User: The target is a DUF2019 domain-containing protein from Afipia: MSRRIELETASVEDLVALFADIAVKQNAALENIRSSEYNRLYGEMEEVAAQLKSREGDQRRALLPLYTHPNPTVRFKAAIATLALAPREARDVLQLIKDRKEYPIAMNASQMLRAVDEGRYIPT

The starting binder is a nanobody: QVQLVESGGGLVQAGGSLRLSCAASGSLSSLDFVGWYRQAPGKQRELVAAIDSDGITDYADSVKGRFTLSRDNAKNTVYLQMNSLKPEDTAVYYCNVNGPLLYWGQGTQVTVSS

Predicted starting complex, target first:
């Protein structure tokens, strides 16, 4: 069965679970310096996020409960994916990752905060 | 795809200087930051210095005041000036681009003799 077909038929709840699973694996790849794995997983996450965005009402909103996930990379990726939908709340998630010094992803959170605040990144 | 080419490594006496270059092929986005990491034998790879697209720098405490990172956005190149080198700075130095995607160079050896 095609991966695209599986995403198109998956429930919003299953897509959110898959999003979190991919982010956990990206965290492990980041910690273990496996850049090709990290980059492949980025593509898979983009597909899941695009599927959620295409659902009526932009179902990326279903990612908001991930803001409190114990894995900081899950919280980071959920915040990035929802910056256009919940800009203040997503920004607060990024700020907290930075303030708690949750490395290595805290570097990415600090950079994204500067990019958003300076207008270098416009969420869509 | 981004490819990273490091240069400038080598053997130098303690107290000496080296300048590392990292040239990125392809376009870097405003979300990318460029960093130098180093890995000594038997140790974990550690961040040395990083610079974002606006030129804001961050340094490891162990290199502050001795190393200077600069960026030429027109050339997609980042430079690490290493002064007052110590034997403890001996490592393979890796250039890294971090953003939506993650890229590493192949590394350049820096050896500081006493």
């Amino acid at each position: 069965m095609s991966r695209r077909i599986e995403l198109e038929t998956a429930s919003v709840e299953d897509l959110v679970a898959l999003f979190a699973d991919i982010a956990v694996k990206q965290n492990a790849a980041l910690e273990n310096i496996r850049s090709s794995e990290y980059n492949r997983l980025y593509g898979e996450m983009e597909e899941v996020a695009a599927q959620l965005k295409s659902r009526e009402g932009d179902q990326r909103r279903a990612l908001l409960p991930l803001y409190t996930h114990p894995n900081p990379t899950v919280r980071f990726k959920a915040a990035i994916a929802t910056l256009a939908l919940a800009p203040r709340e997503a920004r607060d998630v990024l700020q907290l990752i930075k303030d708690r010094k949750e490395y290595p992803i805290a570097m990415n959170a600090s950079q994204m905060l500067r990019a958003v605040d300076e207008g270098r990144y416009i969420p869509t | 795809q981004v490819q990273l080419v490091e240069s400038g490594g080598g053997l130098v006496q303690a107290g000496g200087s080296l300048r590392l270059s990292c040239a990125a092929s392809g376009s870097l986005s405003s979300l990318d930051f460029v960093g130098w990491y180093r890995q000594a034998p038997g140790k974990q790879r550690e961040l040395v210095a990083a610079i974002d697209s606006d030129g804001i720098t961050d340094y490891a405490d162990s290199v502050k005041g001795r190393f200077t990172l600069s960026r030429d956005n027109a050339k997609n190149t980042v430079y690490l000036q290493m002064n007052s080198l110590k034997p403890e700075d001996t490592a393979v130095y890796y250039c890294n681009v971090n953003g939506p995607l993650l890229y590493w160079g192949q590394g350049t050896q820096v050896t500081v003799s006493s």

Where is the site?

Expert: It is mostly helical, spanning target residues from L30 to Y42 and from Y103 to Y121. Numbering runs sequentially along each chain, without an antibody scheme. All complexes here are modeled, so structures and outcomes are predictions rather than measurements.

User: The first mutant has D to T at position 52 and L to I at position 101. In CDR2, D52 forms a salt bridge with target R114; in CDR3, L101 rests on target N39 and Y42. What happens?

Expert: Predicted binding is much weaker. No reliable pose emerges, and the two effects cannot be separated.

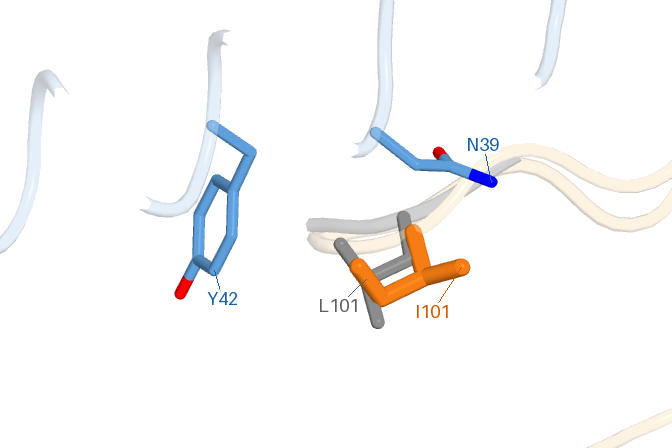
L to I at position 101 near target N39 and Y42, with the old side chain gray, the new orange and target residues blue. The close-ups each come from a single predicted structure, whose polar contacts are dashed; the text counts only contacts that most of the models share.

User: What about N to L at position 98, where CDR3 hydrogen-bonds to target N108?

Expert: This mutant is a far poorer predicted binder than the start. Its placement is too uncertain for contacts to explain why.

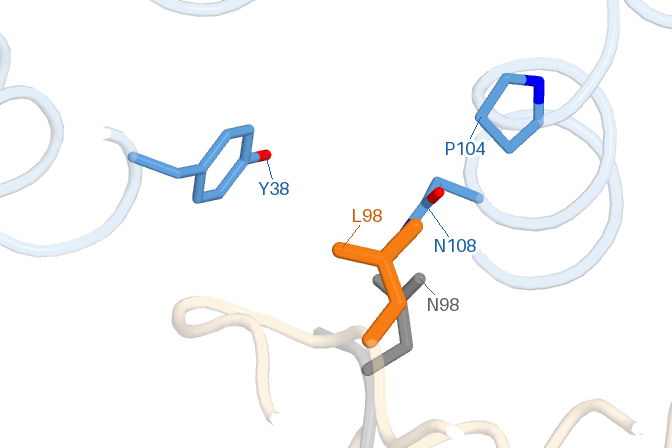
N to L at position 98, with target Y38, P104 and N108.

User: In CDR1, F33 lies against target M107, N108 and Q111. How does F to V at position 33 fare?

Expert: It is predicted to be advantageous and gives the new running best. V33 touches only target M107, while binder L31 and S53 gain backbone hydrogen bonds to target Q111, and binder D54 a salt bridge to target R114. Some other contacts go, but the smaller side chain may let neighboring loops settle closer.

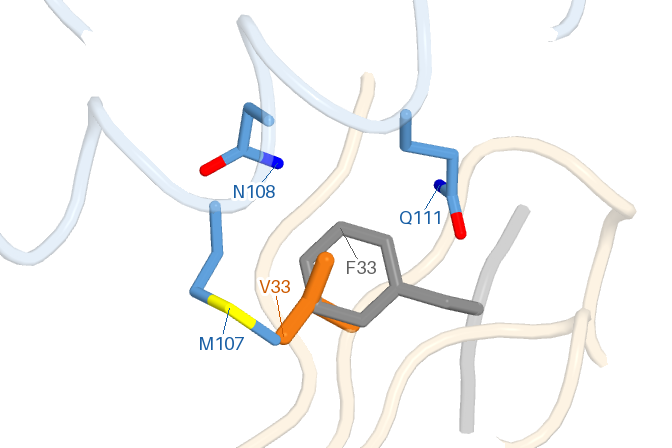
F to V at position 33, with target M107, N108 and Q111.

User: And L to S at position 102? This CDR3 leucine contacts target L30, S35 and Y38, with a backbone hydrogen bond to target N39.

Expert: It is expected to reduce affinity sharply. Serine only grazes target Y38, the pose shifts, and binder D52 loses its salt bridge. In this design, leucine's packing may steady the pose.

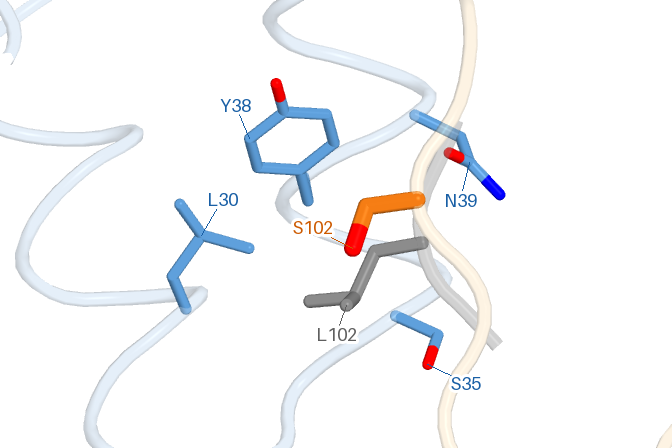
L to S at position 102, with target L30, S35, Y38 and N39.

User: Next come D to Y at position 52 and D to Q at position 58. D52 meets target Q111 and R114; D58, also in CDR2, hydrogen-bonds to target Y103 and touches target M107.

Expert: The pair is predicted to be very damaging. There is no dependable pose; lost charge or added bulk could be responsible.

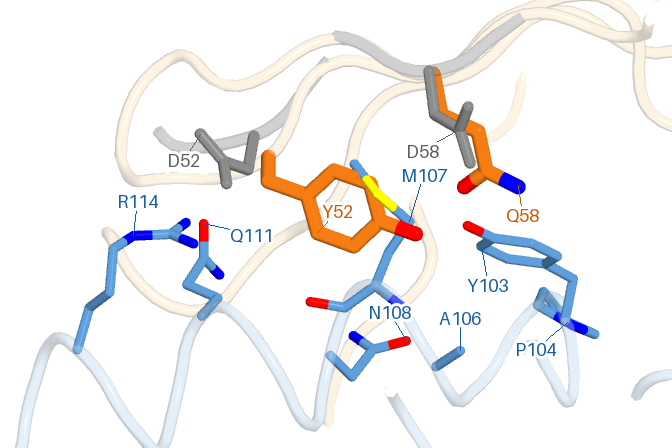
D to Y at position 52 and D to Q at position 58, overlaid on the earlier pose near target Y103, M107 and R114.

User: What of I to L at position 56 with D to E at position 58? In CDR2, I56 leans on target R114, and D58 on target Y103 and M107.

Expert: They are predicted to be tolerated, without displacing the running best. Both keep their partners, probably because the chemistry changes little.

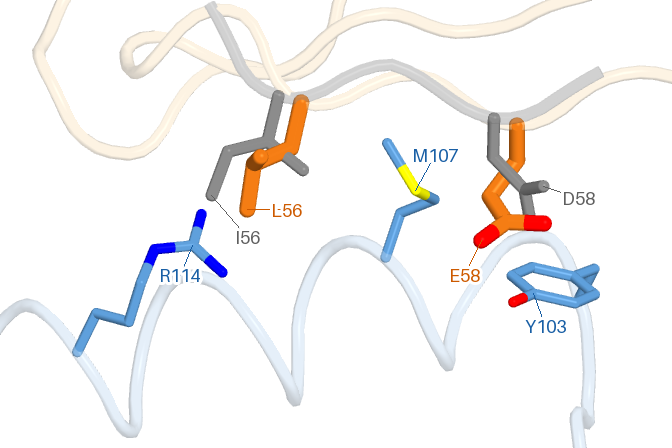
I to L at position 56 and D to E at position 58, with target Y103, M107 and R114.

User: How about D to N at position 52 alone, where aspartate touches target Q111 and pairs with target R114?

Expert: Predicted binding is far weaker. Asparagine still touches target Q111 but forms no salt bridge. Since its size is similar, the negative charge appears to be what matters.

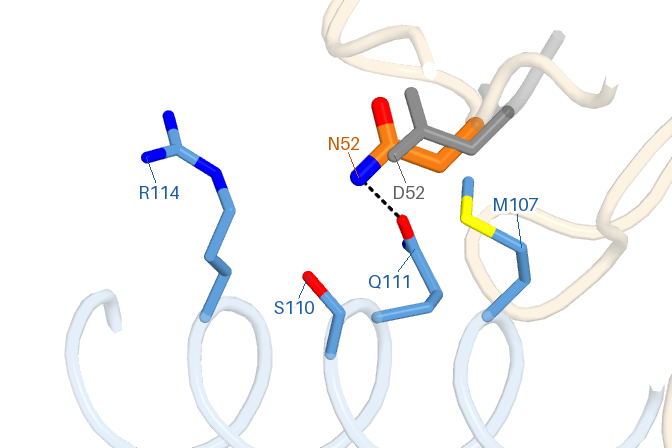
D to N at position 52, with target Q111 and R114.

User: Suppose D to N at position 52 comes with P to R at position 100, where CDR3 sits against target Y42?

Expert: That is a much poorer predicted binder than the running best. R100 keeps the contact with target Y42, but position 52 again lacks its salt bridge, which could suffice to explain the result.

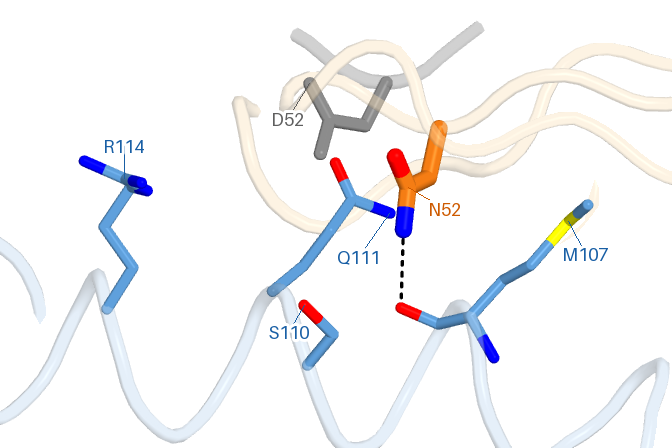
D to N at position 52 in this mutant, with target M107, Q111 and R114.

User: With V33 in the binder, what does N to L at position 98 do? The asparagine has a backbone hydrogen bond to target N108.

Expert: It is expected to enhance affinity and is carried forward. Leucine keeps that bond and nestles against target L30, Y38, P104 and N108, apparently filling a largely hydrophobic pocket. Only position 33 differs from the earlier attempt, so the benefit depends on that residue.

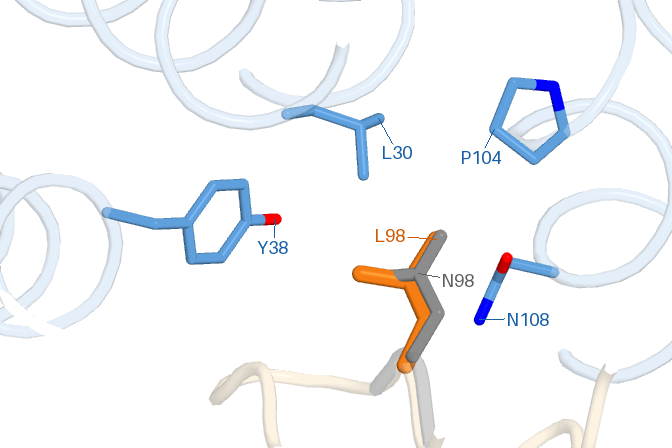
N to L at position 98, with target L30, Y38, P104 and N108.

User: And D to H at position 52, replacing the partner of target Q111 and R114?

Expert: It is predicted to be highly damaging. Histidine touches target R114 without a salt bridge and the pose shifts, again suggesting a need for negative charge.

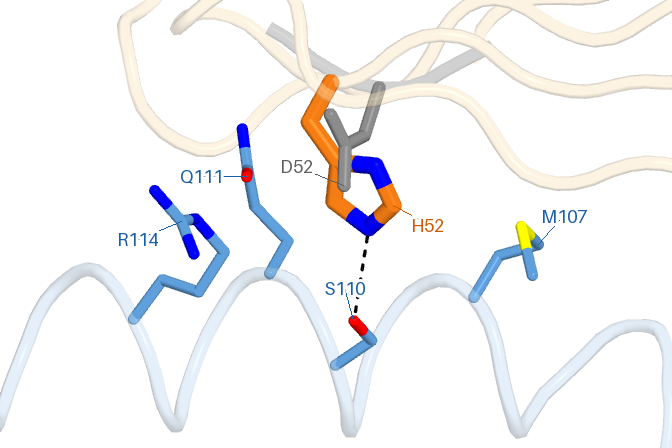
D to H at position 52, with target Q111 and R114.

User: What follows from L to V at position 102, where leucine meets target L30, S35, Y38 and N39?

Expert: Predicted binding is about unchanged, and the running best keeps leucine. Valine loses target L30 but holds the rest, including the backbone hydrogen bond, which seems sufficient.

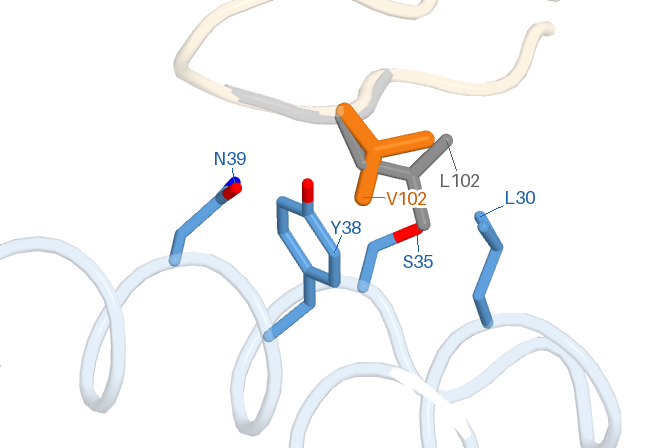
L to V at position 102, with target L30, S35, Y38 and N39.

User: Consider D to W at position 52, again beside target Q111 and R114.

Expert: Expected affinity drops steeply. Tryptophan lies against target R114 and R120 in a shifted pose; that packing apparently cannot replace the salt bridge.

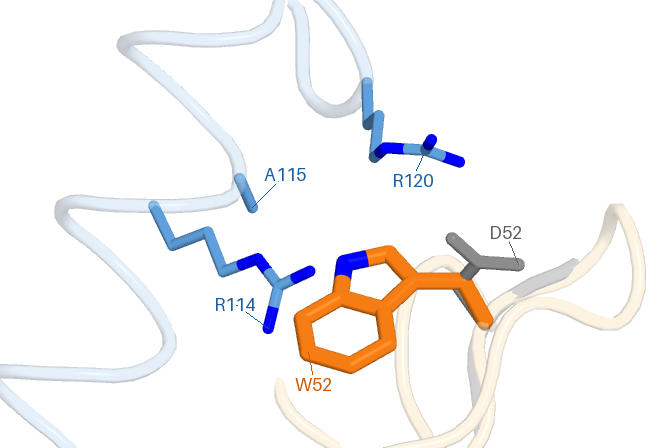
D to W at position 52 near target R114, A115 and R120, with the old binder overlaid on the new pose.

User: How do D to S at position 32 and I to V at position 56 fare? In CDR1, D32 just brushes target Q111, while I56 rests on target R114.

Expert: This mutant is a far poorer predicted binder. It sits differently, with V56 on target R120 and no lasting contact from S32. Neither edit can be blamed alone.

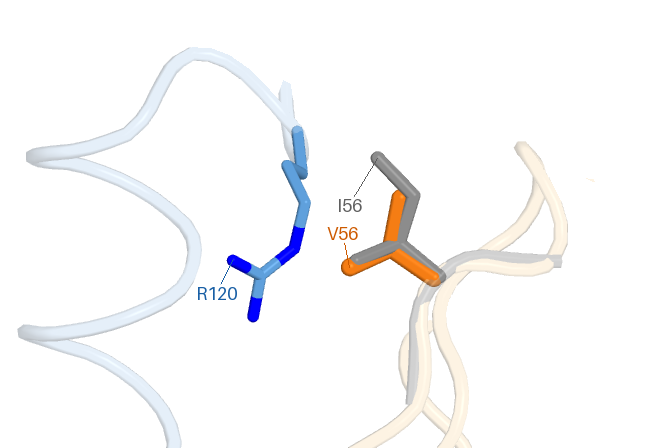
I to V at position 56 near target R120, with the old binder overlaid on the new pose.

User: And D to S at position 32 with L to S at position 102? D32 skims target Q111; L102 meets target L30, S35, Y38 and N39.

Expert: Predicted binding is stronger, and both edits join the running best. S32 still skims target Q111, while S102 touches target Y38 and keeps the backbone bond to target N39. Binder R45 gains a hydrogen bond to target E31's backbone, and binder L31 and S53 regain theirs to target Q111. Binder L98 may now supply packing that makes leucine at 102 dispensable, but neither edit is isolated here.

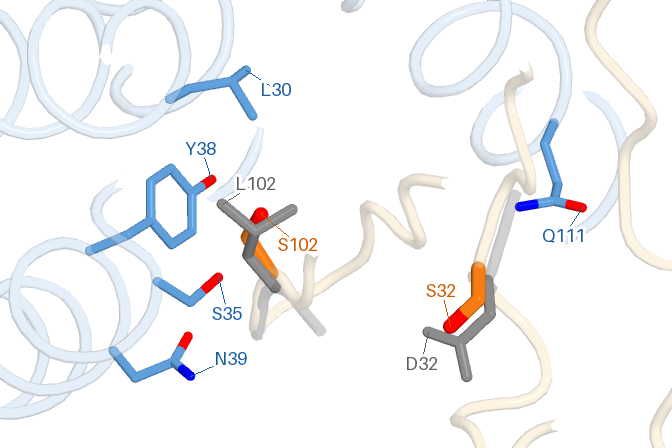
D to S at position 32 and L to S at position 102, with target Y38, N39 and Q111.

User: What about S to P at position 30 with S to G at position 53? In CDR1, S30 lightly touches target Q111, to which S53 in CDR2 hydrogen-bonds.

Expert: Together they are expected to reduce affinity greatly. Neither new residue holds a contact, and binder L31 also loses its bond to target Q111, suggesting a disrupted hydrogen-bond network.

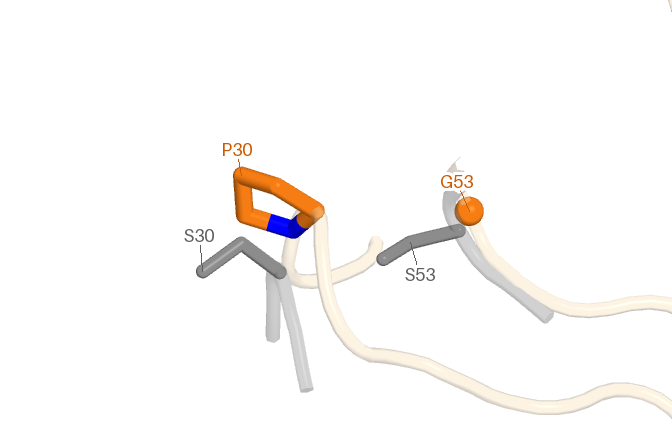
S to P at position 30 and S to G at position 53, with the old binder overlaid on the new pose.

User: And S to P at position 30 alone, at that light contact with target Q111?

Expert: Predicted binding is much weaker. Proline makes no stable contact and the binder adopts another pose, perhaps because the ring constrains the CDR1 backbone.

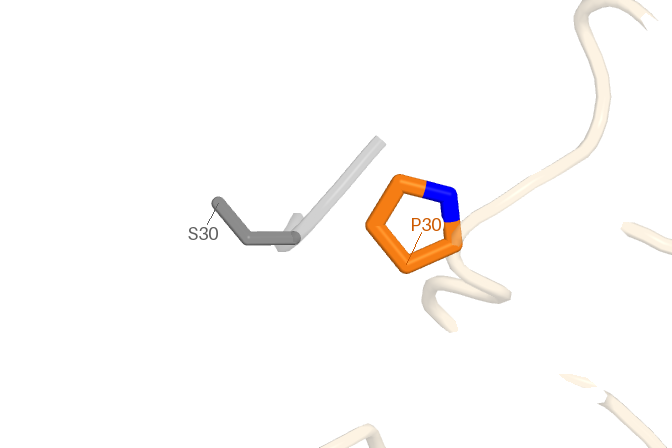
S to P at position 30, with the old binder overlaid on the new pose.

User: Which design is best overall?

Expert: The one with S32, V33, L98 and S102, a far better predicted binder than the start: QVQLVESGGGLVQAGGSLRLSCAASGSLSSLSVVGWYRQAPGKQRELVAAIDSDGITDYADSVKGRFTLSRDNAKNTVYLQMNSLKPEDTAVYYCNVLGPLSYWGQGTQVTVSS

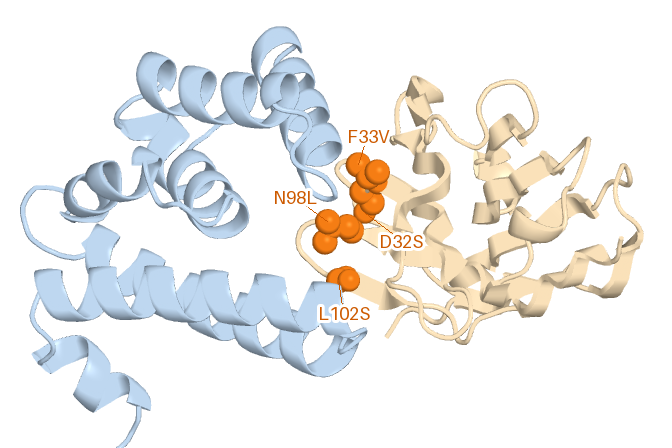
The final complex, with the target pale blue, the binder pale orange and side chains differing from the start as orange spheres.

User: What does this target want from a binder?

Expert: The predictions favor acidic CDR2 residues facing its arginines: binder D52 pairs with target R114, and binder D54 with target R114 and R120. They favor a small hydrophobic residue at binder position 33 against target M107 and, given that, leucine at 98 among target L30, Y38, P104 and I105.

Around these, binder L31 and S53 hydrogen-bond to target Q111, binder P100 and L101 cover target Y42, and framework W104 lies on target L30 and I33. Binder position 102 accepts leucine, valine or serine in designs that keep its backbone bond to target N39.

On the binder, the predictions argue against removing the charge at 52, placing proline at 30, or combining L98 with F33.